A nanobody on the sheet of ribosomal protein bS6

The surface covered by this nanobody is a stretch of β-sheet and its adjoining loops, where aliphatic and aromatic side chains lie among charged ones. It belongs to the small ribosomal subunit protein bS6 from Candidatus Roizmanbacteria. All structures and outcomes here come from computed predictions, and no affinity has been measured.

Target sequence: MNIYELVFITKDGDIALLKNTEKIISSFEGKVTSQEDLGMKQFAYKIKGLTQGSYHVWKIQLMQNKIKELKNKFNLEEQIIRYLLLKNED

Starting nanobody: QVQLVESGGGLVQPGGSLRLSCAASRSNFLIYKMGWYRQAPGKERESVASHTMFGIIKYADSVKGRFTISRDNAKNTVYLQMNSLKPEDTAVYYCTTADLDTNEESWGQGTQVTVSS

Structure prediction before any mutation:
């Protein structure tokens, strides 16, 4: 398993959405090792009609061969406005 | 795609200083992380420093105390102040970005830093 940084933006800080995101990661045998929830931030321009969103910076463990499947699932989640999945390189 | 323009490389003697800069070509996008990687001849590319939009800064152990990363969010520009340079710092230095708007990482063309007497 490799460590990844998952950065994602939601409409608000809905705890149910965050728990659902954690379940999605677990469904691909991933593990959330840290969660930093940074609150609502203003965008420099509108994104999907929104002027602000809630930012989340998580660390996850995931097998490299699950990356594509996890990204495909995140692409279908309407409540996730944007995301980045970055490999953690020491 | 985001285009990255690095500058500030060159030849310097041991103990000297250089300041690298890198500007992203777009002014209205969500750059989460900007940073620097380097690759020396015959070695793998390694992370040097990174700076997130929230002010989280990380350094490779080999450069802590000598290098300082800074970021101007309004200009989408990242800087690397390199002090007390050593021959082992000789490498091509690449500017990198991680962009939330495009879901992509981008790399510059690289700038050569050579530390030699």
């Amino acid at each position: 398993m490799n460590i990844y940084e998952l950065v994602f933006i939601t409409k608000d800080g809905d705890i149910a959405l965050l728990k659902n995101t954690e379940k999605i990661i677990s469904s691909f045998e991933g593990k959330v090792t840290s969660q930093e929830d940074l609150g609502m931030k203003q965008f420099a321009y509108k994104i999907k009609g929104l002027t602000q969103g809630s930012y989340h910076v998580w660390k996850i463990q995931l097998m490299q061969n699950k990356i594509k499947e996890l990204k495909n699932k995140f692409n279908l989640e309407e409540q996730i406005i944007r995301y980045l999945l970055l490999k953690n390189e020491d | 795609q985001v285009q990255l323009v690095e500058s500030g490389g060159g030849l310097v003697q041991p103990g000297g200083s250089l300041r690298l800069s890198c500007a992203a070509s777009r002014s209205n996008f969500l750059i989460y992380k900007m940073g620097w990687y380097r690759q020396a001849p015959g070695k793998e590319r390694e992370s040097v420093a990174s700076h997130t939009m929230f002010g989280i800064i990380k350094y490779a152990d080999s450069v802590k105390g000598r290098f300082t990363i800074s970021r101007d969010n309004a200009k989408n520009t990242v800087y690397l102040q390199m002090n007390s340079l050593k021959p082992e710092d000789t490498a091509v230095y690449y500017c990198t970005t991680a962009d939330l708007d495009t879901n992509e990482e981008s790399w510059g063309q690289g700038t050569q830093v050579t530390v030699s007497s």

Residues are numbered sequentially along each chain, without an antibody numbering scheme. Replacements are always in the binder. Each mutant is made from, and compared with, the best design so far, called the working design.

1. The first mutant combines Y32->L, K33->R, I57->T and N103->G. In CDR1, Y32 hydrogen-bonds to target E5 and packs against E5, V7, V57, L84 and L86, while K33 forms a salt bridge with E5. Binder I57 has no steady contact, and N103 grazes target R82, Y83 and L84. Carrying these replacements, the binder forms a far weaker predicted interaction than the working design. No reliable pose emerges. Losing the tyrosine's ring and hydroxyl is a plausible cause, though not an isolated one.

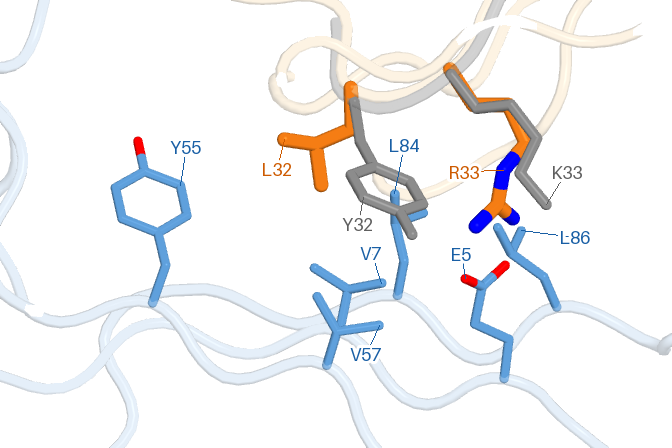
Y32->L and K33->R, laid onto the earlier pose near target E5, V7, L84 and L86, with old side chains gray, new ones orange and target residues blue. Throughout, dashed lines are the polar contacts of just the one model drawn; some don't hold up in repeat predictions, and the text doesn't count them.

2. F54->K and L100->A alter CDR2 and CDR3. F54 rests on target L38, K41 and Y55, and L100 on target V7, R82, Y83 and L84. Judged against the working design, this mutant's modelled hold is much looser. The pose shifts: K54 pairs with target E36, A100 makes little contact, and binder N28 reaches target F43 and A44. Binder L30, K33 and M53 lose their contacts with I47, E5 and Y55, respectively. A new salt bridge apparently cannot repay the loss of two hydrophobic anchors.

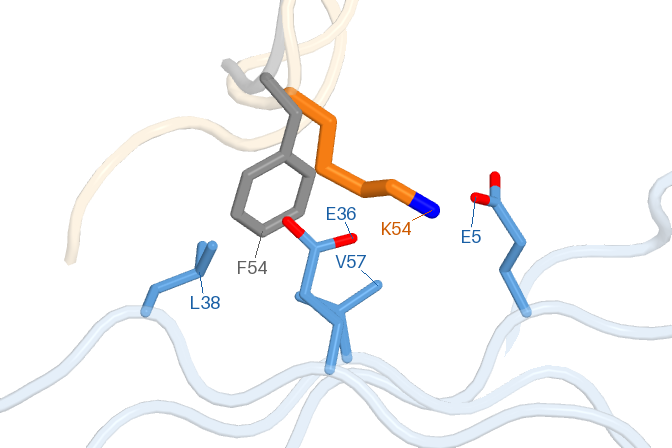
F54->K beside target E36 and L38, with the old binder laid onto the new pose.

3. K58->R changes a CDR2 lysine that sits near the like charge of target K59. By the model's reckoning, the mutant is a stronger binder, and it becomes the working design. R58 packs on target E89 and forms a salt bridge with it, although binder L30 loses its packing on target I47. Arginine's longer reach and broad guanidinium group probably turn a repulsive placement into an attractive one without changing the charge.

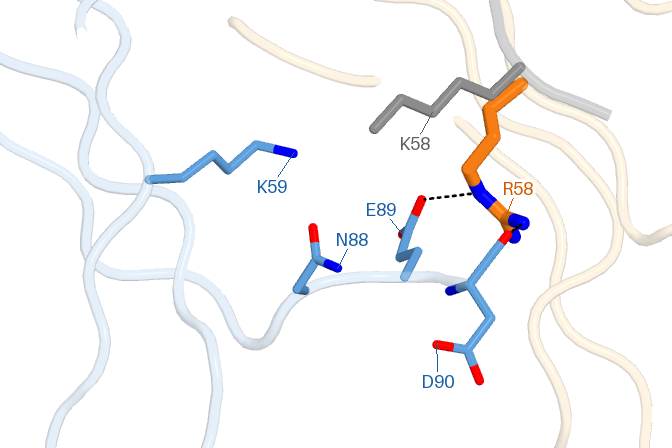
K58->R with target K59, E89 and D90.

4. D99->F replaces a CDR3 aspartate that only brushes target L84. The predicted change in binding is a large decrease, and the replacement is dropped. F99 also merely brushes L84, and binder N103 gains packing on target Y83. These contacts do not explain the loss; the aspartate may help shape its own loop.

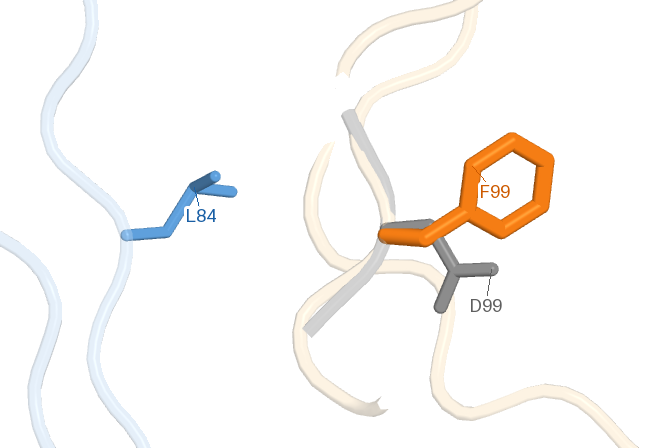
D99->F beside target L84.

5. R58->E reverses the charge paired with target E89, and N103->I changes a residue at the fringe of target R82, Y83 and L84. Taken together, they appear to disfavor binding strongly in the model, and neither is kept. E58 loses the salt bridge and only grazes target K59. I103 packs on R82, while binder Y32 trades target L84 for V57. A carboxylate is probably ill suited to the target's acidic end, though the isoleucine may share the blame.

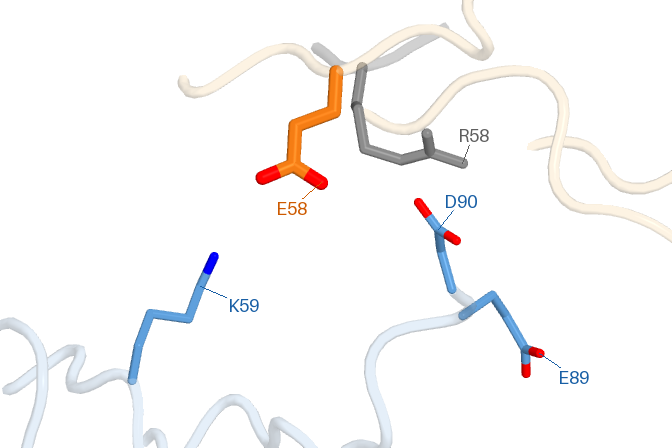
R58->E with target K59, E89 and D90.

6. F54->D puts a short acid in place of the ring lying on target L38, K41 and Y55. With it, the binder's computed interaction is weaker than that of the working design. D54 keeps only L38, while binder L30 regains target I47. No salt bridge forms with K41, which suggests that this lysine serves mainly as a packing surface.

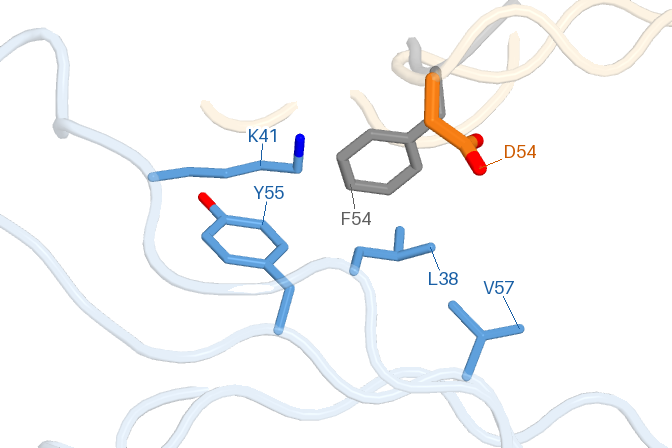
F54->D among target L38, K41, Y55 and V57.

7. This mutant carries F29->L, Y32->L, I57->T and R58->K. F29 lightly touches target Y45, Y32 bonds to target E5 and covers the nearby sheet, I57 has no steady partner, and R58 pairs with target E89. Against the working design, the predicted hold is far looser. The model finds no dependable pose. The mutant gives up both the tyrosine's contacts and the earlier gain from arginine, and either could contribute.

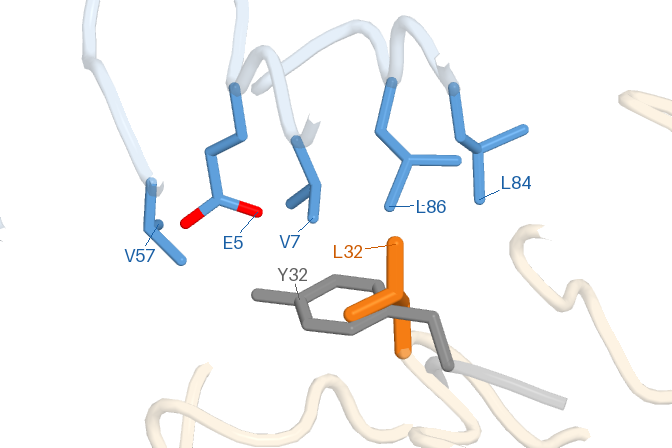
Y32->L over target E5, V7, V57, L84 and L86.

8. F54->Y adds a hydroxyl to the ring on target L38, K41 and Y55. D101->A removes a CDR3 carboxylate that began with a hydrogen bond to target Y45 and a salt bridge to target R82. The model reckons this a weaker binder than the working design. Y54 retains L38 and K41 but loses Y55, A101 scarcely reaches its partners, and binder L30 regains target I47. Poorer ring packing, lost polar bonds or both may be responsible.

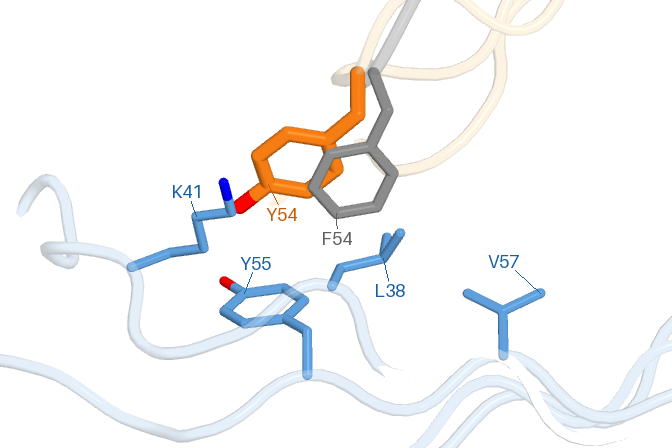
F54->Y among target L38, K41, Y55 and V57.

9. Y32->D and A98->V change two residues that pack on target L86, the tyrosine also engaging target E5, V7 and L84. Computed binding shows a large decrease, and the pair is discarded. No credible pose remains. Aspartate would bring a negative charge close to E5 and leave hydrophobic surface uncovered, while valine might crowd L86.

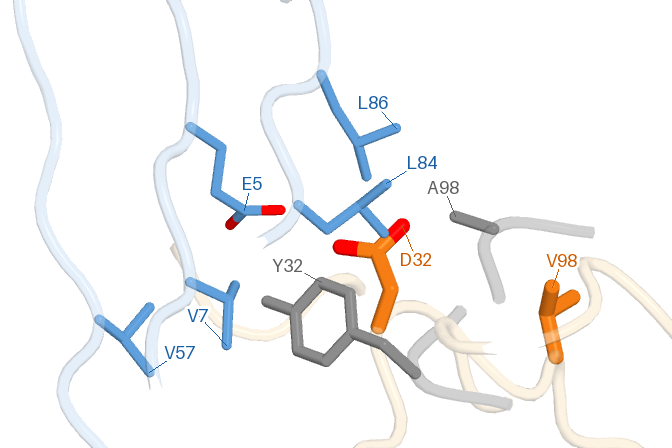
Y32->D and A98->V near target E5, V7, L84 and L86.

10. A98->I and N103->W enlarge two CDR3 residues, the first resting on target L86 and the second skimming target R82, Y83 and L84. As a pair, they appear to weigh heavily against binding in the prediction, so the working design stands. The complex has no trustworthy pose. Added bulk may keep CDR3 from lying against the strand, but neither replacement is tested alone.

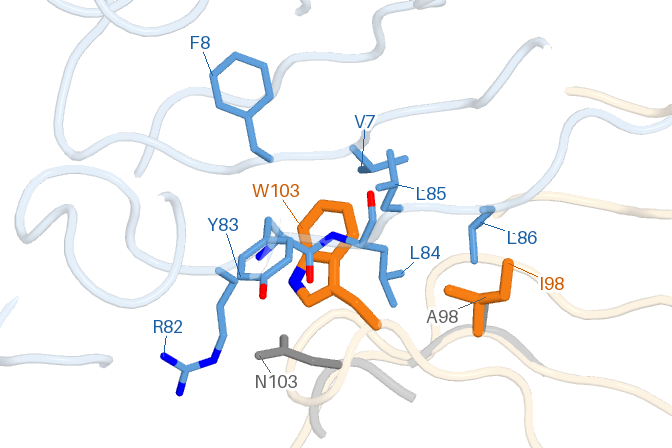
A98->I and N103->W, laid onto the earlier pose along target R82 to L86.

11. L30->W, Y32->F, R58->L and D99->S come together. L30 grazes target I47 and Y55, and D99 grazes target L84. Y32 hydrogen-bonds to target E5 while packing on the sheet, and R58 bridges to target E89. So altered, the binder makes a far weaker modelled interaction than the working design. Its placement is unresolved. Phenylalanine cannot make the hydrogen bond, nor leucine the salt bridge, but the individual costs are unknown.

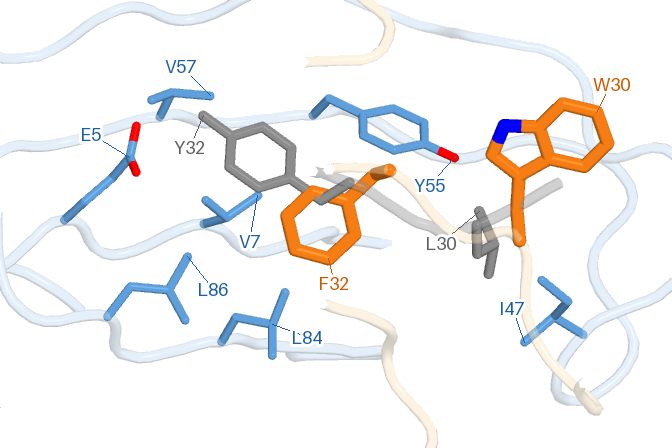
Y32->F and L30->W, laid onto the earlier pose near target E5, V7, I47 and Y55.

12. F54->Q offers a neutral amide in place of the ring on target L38, K41 and Y55. Compared with the working design, the mutant's predicted grip is looser. Q54 packs only on L38, as aspartate does. Since an uncharged residue also falls short, the missing nonpolar ring probably matters in itself.

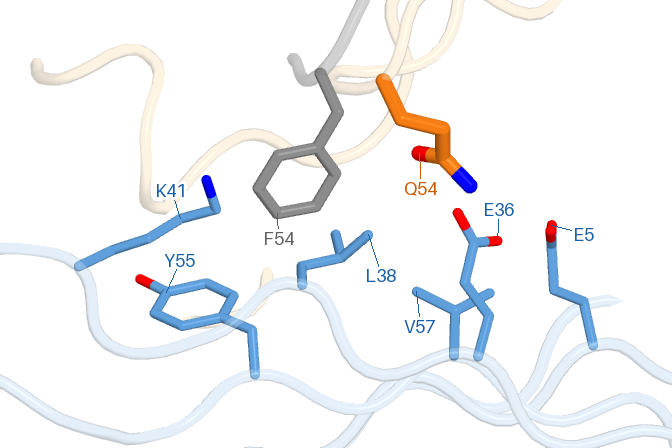
F54->Q with target E36, L38, K41 and Y55.

13. L100->M changes the leucine seated on target V7, R82, Y83 and L84. By the model's estimate, the mutant binds about as well as the working design, which is retained. M100 keeps all these contacts and adds target I9. The site seems to accept either aliphatic chain, with the extra reach perhaps offset by the cost of ordering a more flexible one.

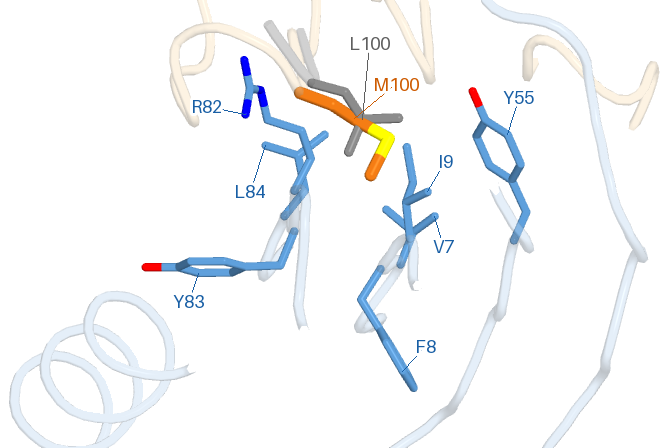
M100 in place of L100, among target V7, I9, R82, Y83 and L84.

14. N28->H and F29->R alter CDR1, where N28 has no steady contact and F29 just touches target Y45. Predicted binding increases, and both replacements enter the working design. R29 packs on Y45, H28 still lacks a steady partner, and binder F54 extends to target V57. Arginine can lie favorably against an aromatic ring, which may explain the gain, although the histidine could contribute indirectly.

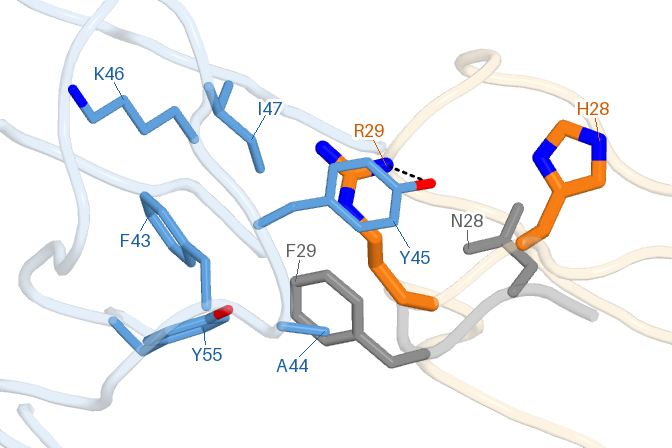
N28->H and F29->R beside the target loop from F43 to I47.

15. F54->E puts a longer acid where the ring now covers target L38, K41, Y55 and V57. Taken on its own, it appears to disfavor binding strongly in the calculation and is not kept. E54 packs only on L38, and a salt bridge that binder K33 makes with target E89 in the working design disappears. Like aspartate, glutamate fails to pair with K41, and it probably leaves the patch poorly covered.

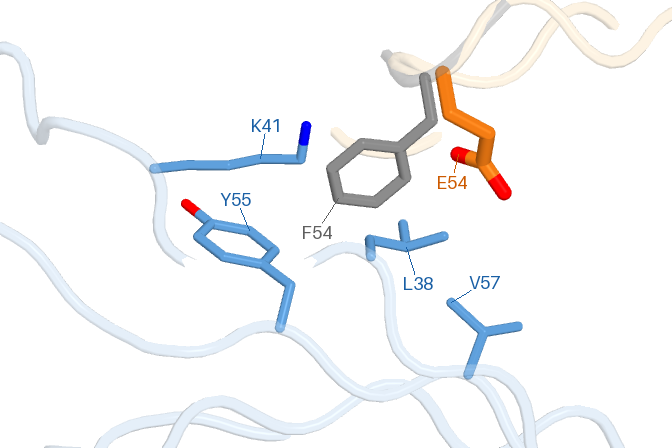
F54->E among target L38, K41, Y55 and V57.

16. This mutant combines L30->N, I56->V, D101->T and N103->G. L30 lightly touches target I9, I47 and Y55, I56 grazes target E36, D101 bridges to target R82, and N103 skims target Y83 and L84. Carrying these replacements, the binder forms a stronger predicted interaction and becomes the working design. N30 hydrogen-bonds to the backbone of target A44 and Y45 and packs on Y45 and I47, while T101 bonds to R82 through its own backbone. V56 has no steady contact and G103 stays peripheral. Binder Y37 gains a hydrogen bond to target E89, and A98 and L100 gain target L84 and I9, respectively; F54 loses V57 and L100 loses R82. The new hydrogen bonds plausibly outweigh the lost salt bridge, but no single replacement can be credited.

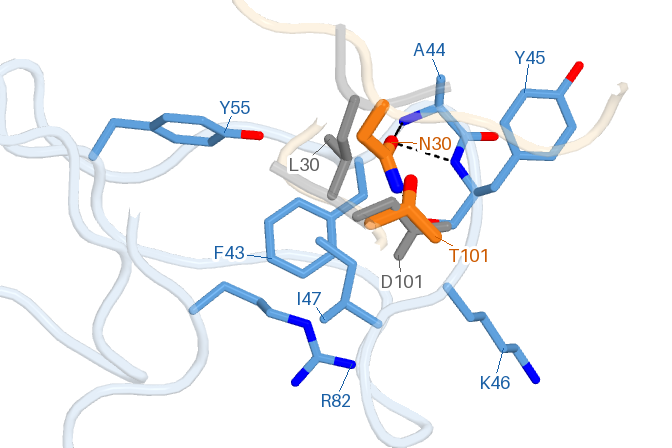
L30->N and D101->T with target A44, Y45, I47 and R82.

The best design overall is this last mutant, which carries N28->H, F29->R, L30->N, I56->V, K58->R, D101->T and N103->G. It is predicted to bind far better than the starting nanobody, with a confidently modelled interface.

Final sequence: QVQLVESGGGLVQPGGSLRLSCAASRSHRNIYKMGWYRQAPGKERESVASHTMFGVIRYADSVKGRFTISRDNAKNTVYLQMNSLKPEDTAVYYCTTADLTTGEESWGQGTQVTVSS

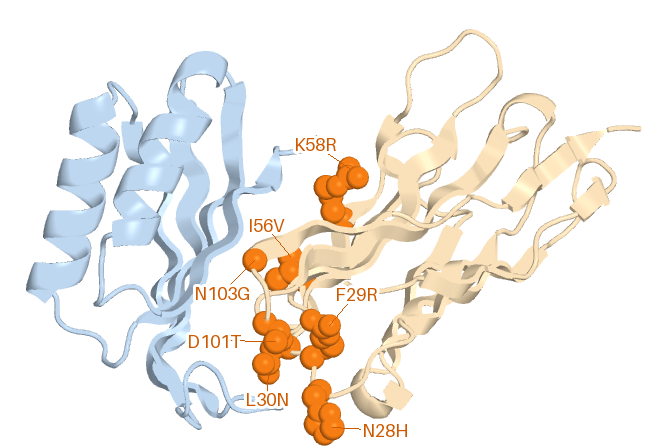
The whole final complex, with the target pale blue, the binder pale orange and side chains that differ from the start as orange spheres.

On the target's sheet, the predictions favor hydrophobic cover with polar partners for E5. Binder Y32 provides both, with K33 adding a salt bridge. Every mutant lacking Y32 loses its pose, though each has other replacements too. Position 100 suits leucine or methionine over target V7 and L84, and A98 and E105 pack on target L86. At position 54, phenylalanine is favored over target L38, K41 and Y55, with M53 alongside.

Around the edges, the predictions favor well-placed polar groups. Arginine at 58 suits the target's acidic end, finally bonding to the backbone of E89 and bridging to D90, while framework Y37 and S47 also meet E89. Asparagine at 30 engages the backbone of the target's Y45 loop, and H28 rather than R29 packs on Y45 in the final model. Position 101 can do without a charge, at least alongside the accompanying replacements. The predictions argue against acids or glutamine at 54 and phenylalanine at 99 and, less directly, against giving up Y32, reversing the charge at 58 or adding bulk at 98.